# Reading a Mixed Surface: A Nanobody Against an AcrR-Family Regulator

Some protein surfaces offer a binder one obvious handle. This one offers several small ones that pull in different directions. The target is a DNA-binding transcriptional regulator of the AcrR family, from Bacteroidota. Such proteins typically switch genes by releasing DNA when a small molecule binds.

The site combines greasy helix residues (Leu87, Ala143, Leu144, Leu205), positive charges (Lys139, Lys149, Lys202), a lone acid (Glu83) and a stretch around Gln84 to Gln88 with backbone groups open to hydrogen bonding. A binder must satisfy the charges and polar groups without giving up contact with the grease.

Target sequence: MPVSDKKVNMDASTEERIKAAARIVFTKKGFQATKVRDIAAQADINLSLVNYYFRSKEKLFQLVMAEVVDKLINAVIGVLNNEQLTLQQQIEQVADHYINLLLKNPDFPIFMVNEIFAGTDDLFKDNRKNAIFQSHFFKQLFALQKTGKLSIHPLHIMMNLIGFVVMPFLARPLLERNKVIKNNEFQALMEERRKLIPAWIKGMLK

The binder is a nanobody, numbered here sequentially along the chain.

Starting nanobody: QVQLVESGGGLVQAEGSLRLSCLVSGDDFDDATLGWYRQAPGKQREFVARINIFGETKYADSVRGRFTISKDNSKKTLYLQMGSLQPEDTAVYYCRLILVDEYWGQGTQVTVSS

Predicted structure:
């Protein structure tokens, strides 16, 4: 909805209110059960206005998830470049950021798989690639490899870390549907993995 | 295992100079970020300076221009050259090694008299 003399501020505020409401509703009901009217009600905004800004819940979900990706990647970049942390502390904090995000956003794993395979992800925009792979974390790992103190390629460290964190969340629907785990058991297992994953990765830093 | 032993502390008059050393045992010296921290009585331990594996240095604002961090890989020794010392520099100075894990020395006392 265009508004005359305050369009820019109202548009930005309204857009952010709709996205914040969407985040709440998607987190509470999941993507499939969410209707645009639920988001409008949560935001206390007319349904027609929500449809004007975003056209569909699919588009709104993509925008909300893009913000989730941005927050995660920026946090990870900050950790990987924090020279006050040991390599072990950096691994612990990256695992924590991922686990926190994945527990809070149950639709995120399948969203990212779909974006990656469709080629529509933006995880490695030019600045992000350099910020990650030219980070203090990676520079130290490459130095250790060069001197023979790390026996594997540094990418294995990050790939294993991300794999250990993400794979259980992708498998969660299968495990819960088949009663291998109960819902509250999954969260308890992920809380344990906050300590287990860094310990496993530490063994690989040889 | 890795051990860090500080030396070179002592009593010095204001505007004086002092050189701290930290001898590091073990294999991690060349690959680690190395640093100096200090703790005055009743205060939190605070960052002073660090040098990374590429020789890049960083200093706390309170010591910039007065202190110089350096290292000698052949001697496995970290240094802190402290100049223009003031009474507020009085503290126990600790060296720190940061790699997979962190290690601290037991500290060396620096006392600056007015």

Every structure and every effect on binding described here was computed, not measured at the bench.

## CDR3 along the Gln84–Gln88 stretch

The first mutant paired isoleucine 98 to proline with aspartate 101 to glycine, both in the binder's CDR3. Ile98 packed against the target's Thr86, and Asp101 formed a salt bridge with Lys202. In silico, the double mutant's affinity declined sharply relative to the parent sequence, which was kept. Neither new residue could be placed with confidence. Glycine has no side chain to answer Lys202, which may be part of the trouble, but the pair cannot be separated.

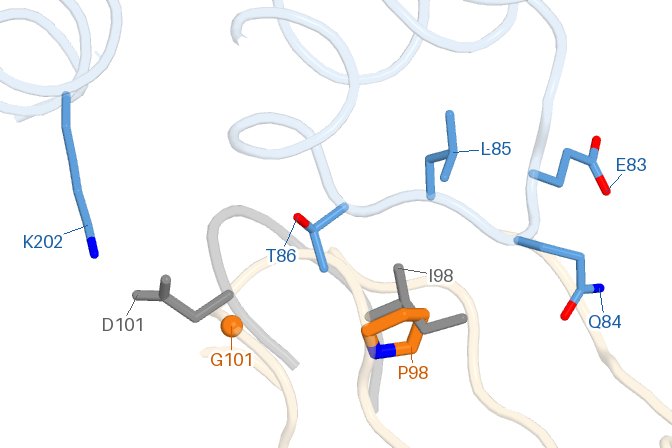
Isoleucine 98 to proline and aspartate 101 to glycine, laid onto the earlier design's pose, with the old side chains in gray, the new ones in orange and target residues including Thr86 and Lys202 in blue. Only one of the repeated predictions is pictured each time, with dashes for its possible hydrogen bonds; the text goes by what most predictions agree on, which may be fewer bonds.

Next came arginine 96 to glutamine with leucine 99 to phenylalanine. Arg96 hydrogen-bonded to Gln84, to both its side chain and its backbone. Leu99 shared a backbone-to-backbone hydrogen bond with Leu87 and packed on Leu144. Looked at this pair in the model, and the predicted call was a large loss of binding, so the parent sequence stood. The model gave no reliable position for either replacement. Phenylalanine is bulkier than leucine and may not fit in the same space, though glutamine could share the blame.

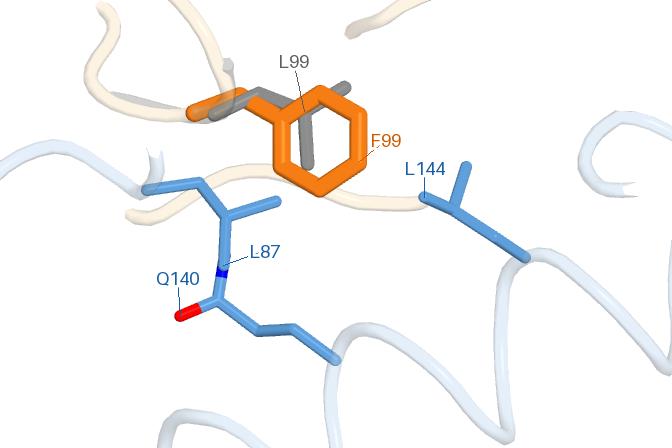
Leucine 99 to phenylalanine, near the target's Leu87, Gln140 and Leu144.

The third mutant combined leucine 99 to methionine with valine 100 to serine. Leu99 had the contacts just described. Val100 made backbone hydrogen bonds to Thr86 and Gln88, while its side chain lay against Lys202 and Leu205. Due to the two mutations, the interaction was predicted to be severely undermined, and the parent sequence remained in place. Once again the new residues had no trustworthy placement. Serine is smaller and more polar than valine, which probably suits the contact with Leu205 poorly. Methionine's share is unknown.

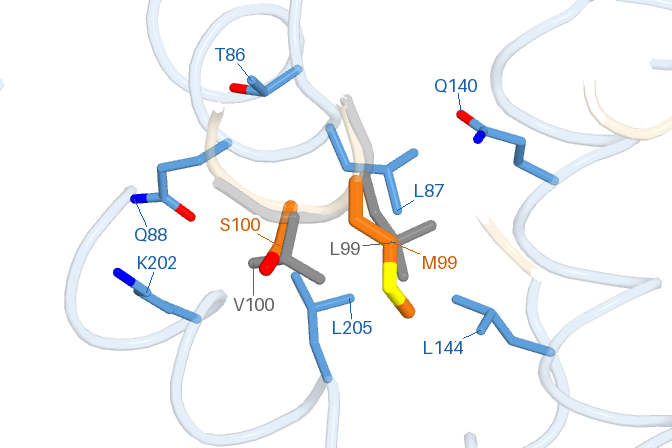
Leucine 99 to methionine and valine 100 to serine, laid onto the earlier design's pose, beside target residues including Leu87, Gln88, Lys202 and Leu205.

Then leucine 99 to aspartate was joined by aspartate 101 to glutamate, the first at the Leu87 and Leu144 contact and the second at the salt bridge with Lys202. The sequence containing both was predicted to bind the target far more loosely, and it was not carried forward. The model could not settle either side chain. A likely reason is that aspartate puts a negative charge where leucine had met Leu144. Glutamate keeps the charge at 101, but its own effect is hidden by its partner.

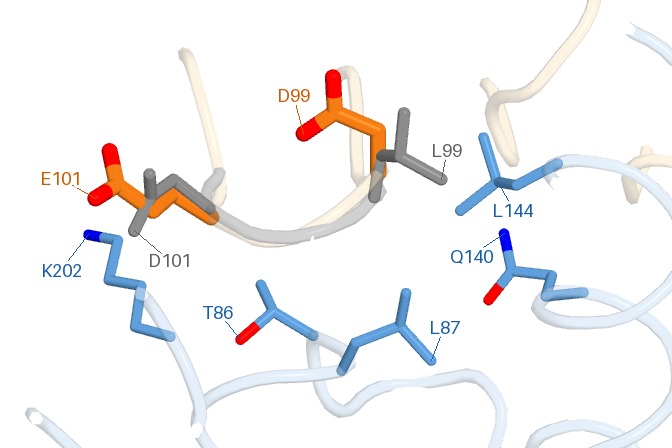
Leucine 99 to aspartate and aspartate 101 to glutamate, laid onto the earlier design's pose, near the target's Leu87, Leu144 and Lys202.

Another mutant joined alanine 32 to serine, in CDR1, with isoleucine 98 to proline. Ala32 made only slight contact with the target's Gln140, while Ile98 packed on Thr86. In silico, the affinity of this variant dropped a long way below that of the parent sequence, which was retained. No dependable pose emerged for either residue. Proline's rigid ring may not suit this part of the loop, an inference that also fits the earlier proline mutant, although both carried a second mutation.

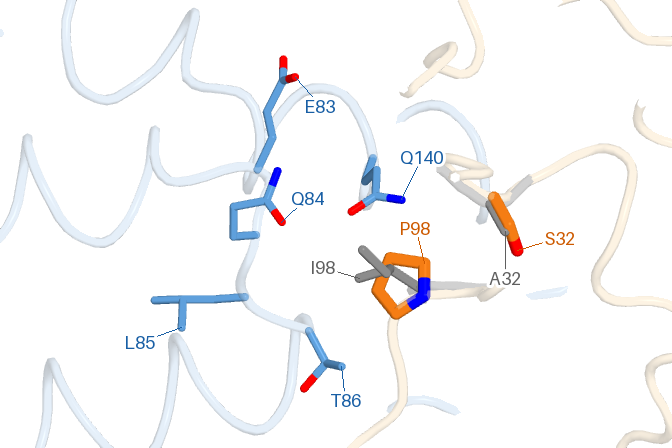
Alanine 32 to serine and isoleucine 98 to proline, laid onto the earlier design's pose, with Gln84, Thr86 and Gln140 among the target residues drawn.

## Arginine 50 and the acid at Glu83

Arginine 50 to lysine was tried alone. This CDR2 residue formed a salt bridge with the target's Glu83. Looked at the single mutation in the model, and the predicted call was reduced binding, a plain step down, so the parent sequence kept its arginine. Lysine still formed the salt bridge and also packed against Glu83, so the listed contacts do not account for the loss. Arginine's larger charged group can form more hydrogen bonds than lysine's, which may matter here.

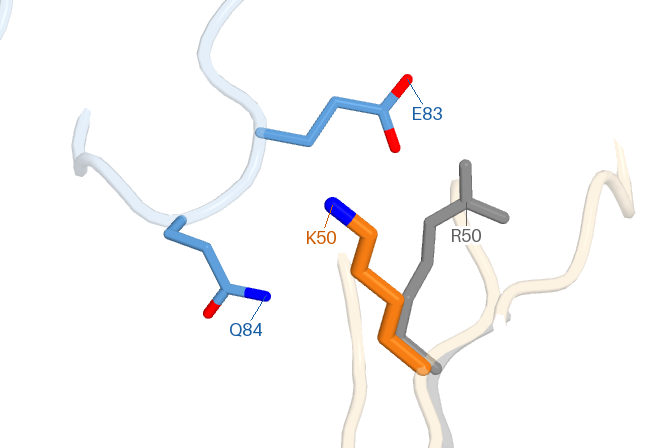
Arginine 50 to lysine, facing the target's Glu83 and Gln84.

## CDR1 and CDR3 on the helix face

The next mutant changed threonine 33 to alanine in CDR1 and isoleucine 98 to leucine in CDR3. Thr33 was in light contact with Glu83, His136 and Gln140, and Ile98 lay against Thr86. Due to this pair, the interaction was predicted to be heavily undermined, leaving the parent sequence unchanged. Neither new side chain had a confident position. Leucine is as greasy as isoleucine but differently branched, so shape may count at 98. The loss of threonine's hydroxyl is an equally open explanation.

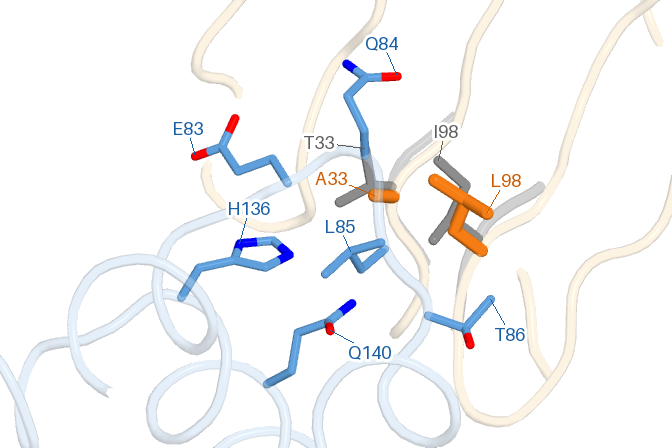
Threonine 33 to alanine and isoleucine 98 to leucine, near target residues including Glu83, Thr86, His136 and Gln140.

Leucine 99 to isoleucine followed, with no companion. Leu99 still held its backbone pairing with Leu87 and its packing on Leu144. The sequence containing isoleucine was predicted to bind the target much more loosely, so leucine stayed in the parent sequence. The model lost confidence in where residue 99 sat. Since the two side chains match in greasiness and nearly in size, the difference probably lies in their shape.

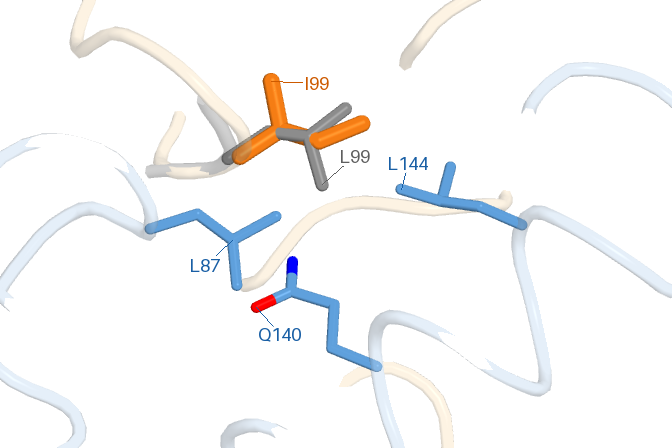
Leucine 99 to isoleucine, beside the target's Leu87, Gln140 and Leu144.

Leucine 99 to arginine was then paired with aspartate 27 to glutamate in CDR1. Asp27 offered a backbone hydrogen bond to Lys149, and Leu99 had its usual contacts with Leu87 and Leu144. In silico, the double mutant's affinity declined relative to the parent sequence, which carried on. Neither replacement could be positioned reliably. Arginine brings a positive charge to a spot where leucine met a greasy neighbor, a plausible cost, though the change at 27 is tangled up in the result.

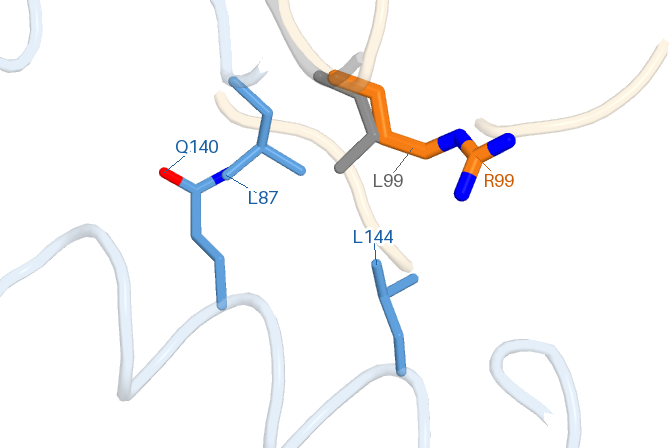
Leucine 99 to arginine, among the target's Leu87, Gln140 and Leu144.

## The CDR2 tip beside Lys139

Phenylalanine 54 to leucine was a single mutation in CDR2, where the phenylalanine packed on the target's Lys139. Looked at it in the model, and the predicted call was enhanced binding, a plain gain. Leucine 54 therefore entered the parent sequence. It packed on the same lysine, so the contacts do not explain the improvement. Leucine's smaller, non-aromatic side chain may simply sit more comfortably there.

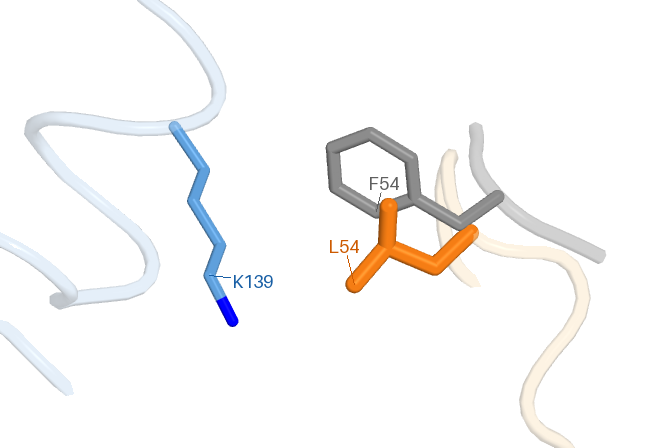
Phenylalanine 54 to leucine, against the target's Lys139.

## Both edges of the helix face

The following mutant joined aspartate 31 to valine in CDR1 with valine 100 to isoleucine in CDR3. Asp31 formed a salt bridge with Lys149, packed on Leu144 and made a backbone hydrogen bond to Gln140. Val100 kept its backbone bonds to Thr86 and Gln88 and its packing on Lys202 and Leu205. Due to the two mutations, the interaction was predicted to be reinforced, and both were carried forward. Valine 31 lost the salt bridge but kept the backbone bond and packed on Ala143, while isoleucine 100 retained all the contacts of its predecessor. Extra greasy surface may have outweighed the lost charge pair, but the gain cannot be assigned to either mutation.

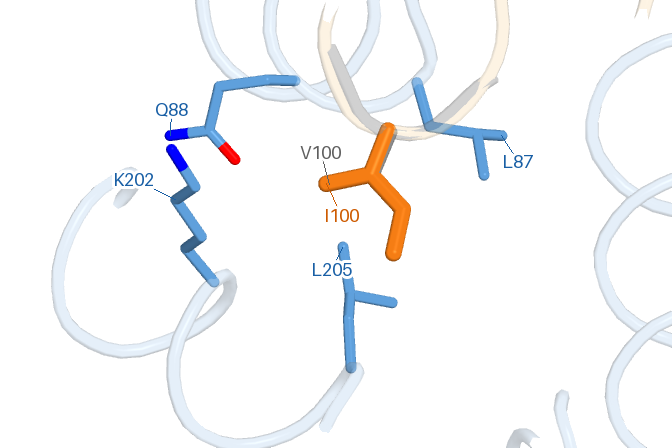
Valine 100 to isoleucine, near the target's Leu87, Gln88, Lys202 and Leu205.

Aspartate 101 to leucine was tested alone, with Asp101 still bridging to Lys202. The sequence containing leucine was predicted to bind the target more loosely, and aspartate was kept. Leucine packed on Gln88 and Lys202, gaining contact but losing the charge. That suggests a greasy side chain is a poor trade for a negative one beside this lysine.

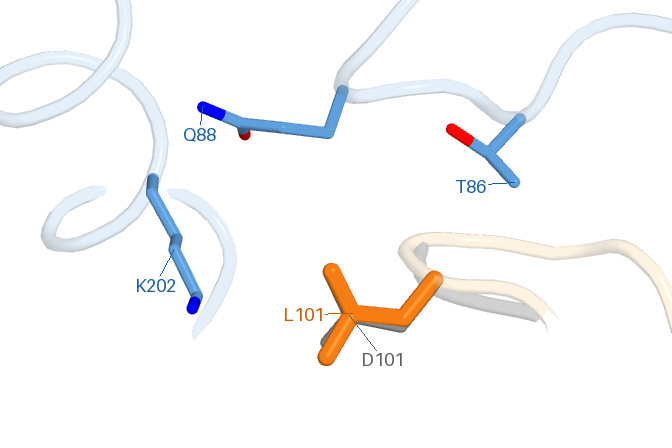
Aspartate 101 to leucine, beside the target's Thr86, Gln88 and Lys202.

## CDR2 and CDR3 around Gln140 and Lys202

One mutant took leucine 54 back to phenylalanine and changed leucine 99 to glycine. Leu54 packed on Lys139. Leu99 now packed on Gln140 while keeping its backbone bond with Leu87. In silico, the pair's affinity fell far below that of the parent sequence, which was kept. Phenylalanine 54 still packed on Lys139, and glycine 99 kept the backbone bond but lost the side-chain packing. Valine 31 and isoleucine 53 picked up contacts with Leu144 and Gln140, while glutamate 102 lost its packing on Thr86. The missing side chain at 99 is a likely contributor, but not an isolated one.

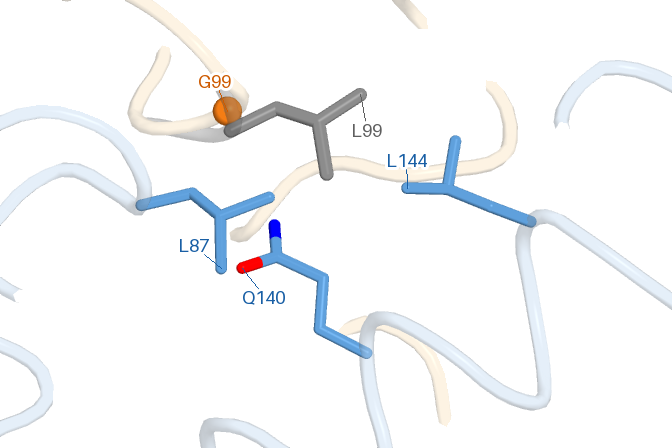
Leucine 99 to glycine, near the target's Leu87, Gln140 and Leu144.

Aspartate 101 to asparagine, another single mutation, again concerned the salt bridge with Lys202. Looked at it in the model, and the predicted call was reduced binding, so aspartate stayed. Asparagine made a hydrogen bond to Lys202 instead. It is close to aspartate in size but uncharged, so the negative charge itself appears to matter.

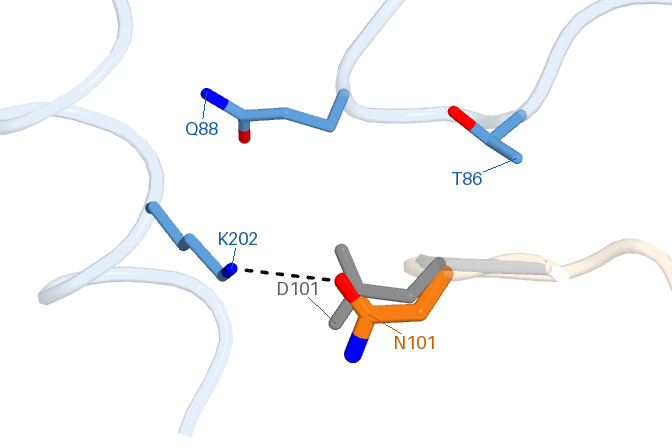
Aspartate 101 to asparagine, near the target's Thr86, Gln88 and Lys202.

## CDR2 and CDR3 around Glu83 and Gln84

Isoleucine 53 to valine was paired with arginine 96 to lysine. Ile53 made only light contact with Ala143, while Arg96 hydrogen-bonded to Gln84's side chain and backbone. Due to this pair, the interaction was predicted to be reinforced, a plain gain, and both mutations joined the parent sequence. Valine 53 lightly touched Lys139, Gln140 and Ala143. Lysine 96 gave up the hydrogen bonds and only grazed Gln84, while arginine 50 gained packing on Glu83. The improvement may owe something to arginine 50's fuller contact, but the contacts cannot say which mutation helped.

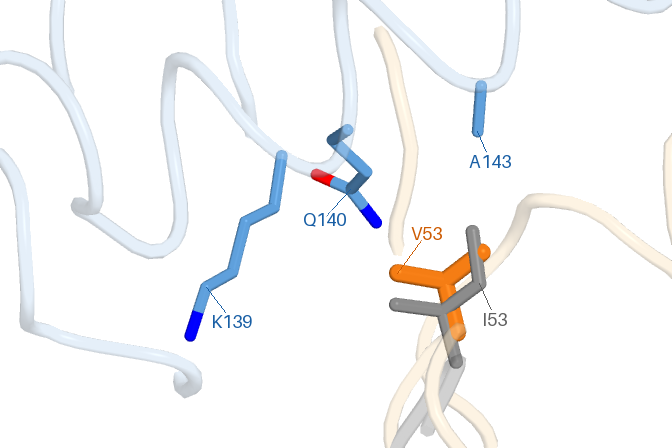
Isoleucine 53 to valine, near the target's Lys139, Gln140 and Ala143.

Arginine 50 to lysine was then tried in this new background, where Arg50 packed on both Glu83 and Gln84 as well as forming its salt bridge. The sequence containing lysine was predicted to bind the target more loosely, and arginine was retained. Lysine kept the salt bridge and the packing on Glu83 but lost contact with Gln84. Its smaller charged group may be less able to serve both neighbors.

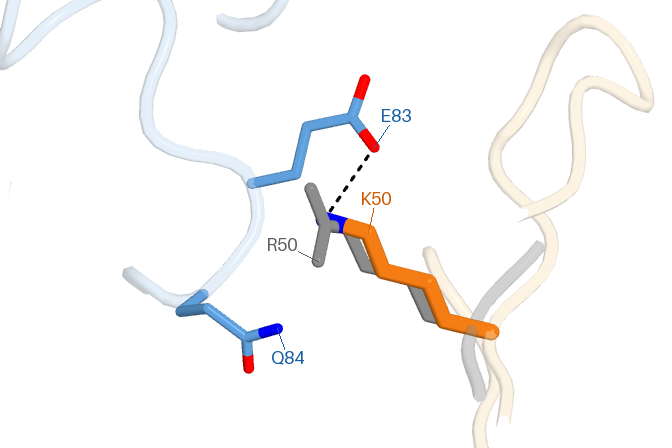
Arginine 50 to lysine in the later background, facing the target's Glu83 and Gln84.

The best design overall was therefore the parent sequence carrying valine 31, valine 53, leucine 54, lysine 96 and isoleucine 100. It was predicted to be a far stronger binder than the starting nanobody, with moderate confidence in the modelled interface.

Final nanobody: QVQLVESGGGLVQAEGSLRLSCLVSGDDFDVATLGWYRQAPGKQREFVARINVLGETKYADSVRGRFTISKDNSKKTLYLQMGSLQPEDTAVYYCKLILIDEYWGQGTQVTVSS

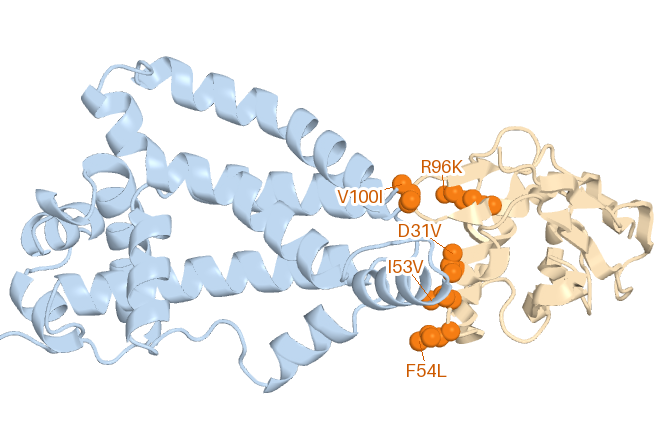
The whole final complex, with the target in pale blue, the nanobody in pale orange and the side chains that differ from the start shown as orange spheres.

## What this target wants from a binder

The predictions favor a CDR3 that pairs its backbone with the Thr86 to Gln88 stretch while its side chains divide the work. Position 99 calls for leucine. Isoleucine alone was predicted to be much worse, and phenylalanine, methionine, aspartate, arginine and glycine all appeared in losing pairs. Position 100 seems to want a greasy, branched side chain against Lys202 and Leu205: isoleucine came with a gain and serine with a loss, each alongside another mutation. Isoleucine is the safest choice at 98, although proline and leucine were tested only in pairs.

Charge matters at two points. Position 101 favors aspartate opposite Lys202, since both leucine and asparagine were predicted to weaken binding on their own. Position 50 favors arginine opposite Glu83, and lysine fell short in both backgrounds despite keeping the salt bridge.

Not every polar contact earned its place. Valine at 31 and lysine at 96 each arrived in an improved pair despite giving up a salt bridge or hydrogen bonds, so those contacts look dispensable, if not proven so. At 54, leucine is favored over phenylalanine beside Lys139.

The things to avoid are an uncharged residue at 101, a swap of arginine 50 for lysine, and any casual replacement of leucine 99. One untested concern remains: the binder's Glu56 sits close to the target's Glu83, where two negative charges would be expected to repel.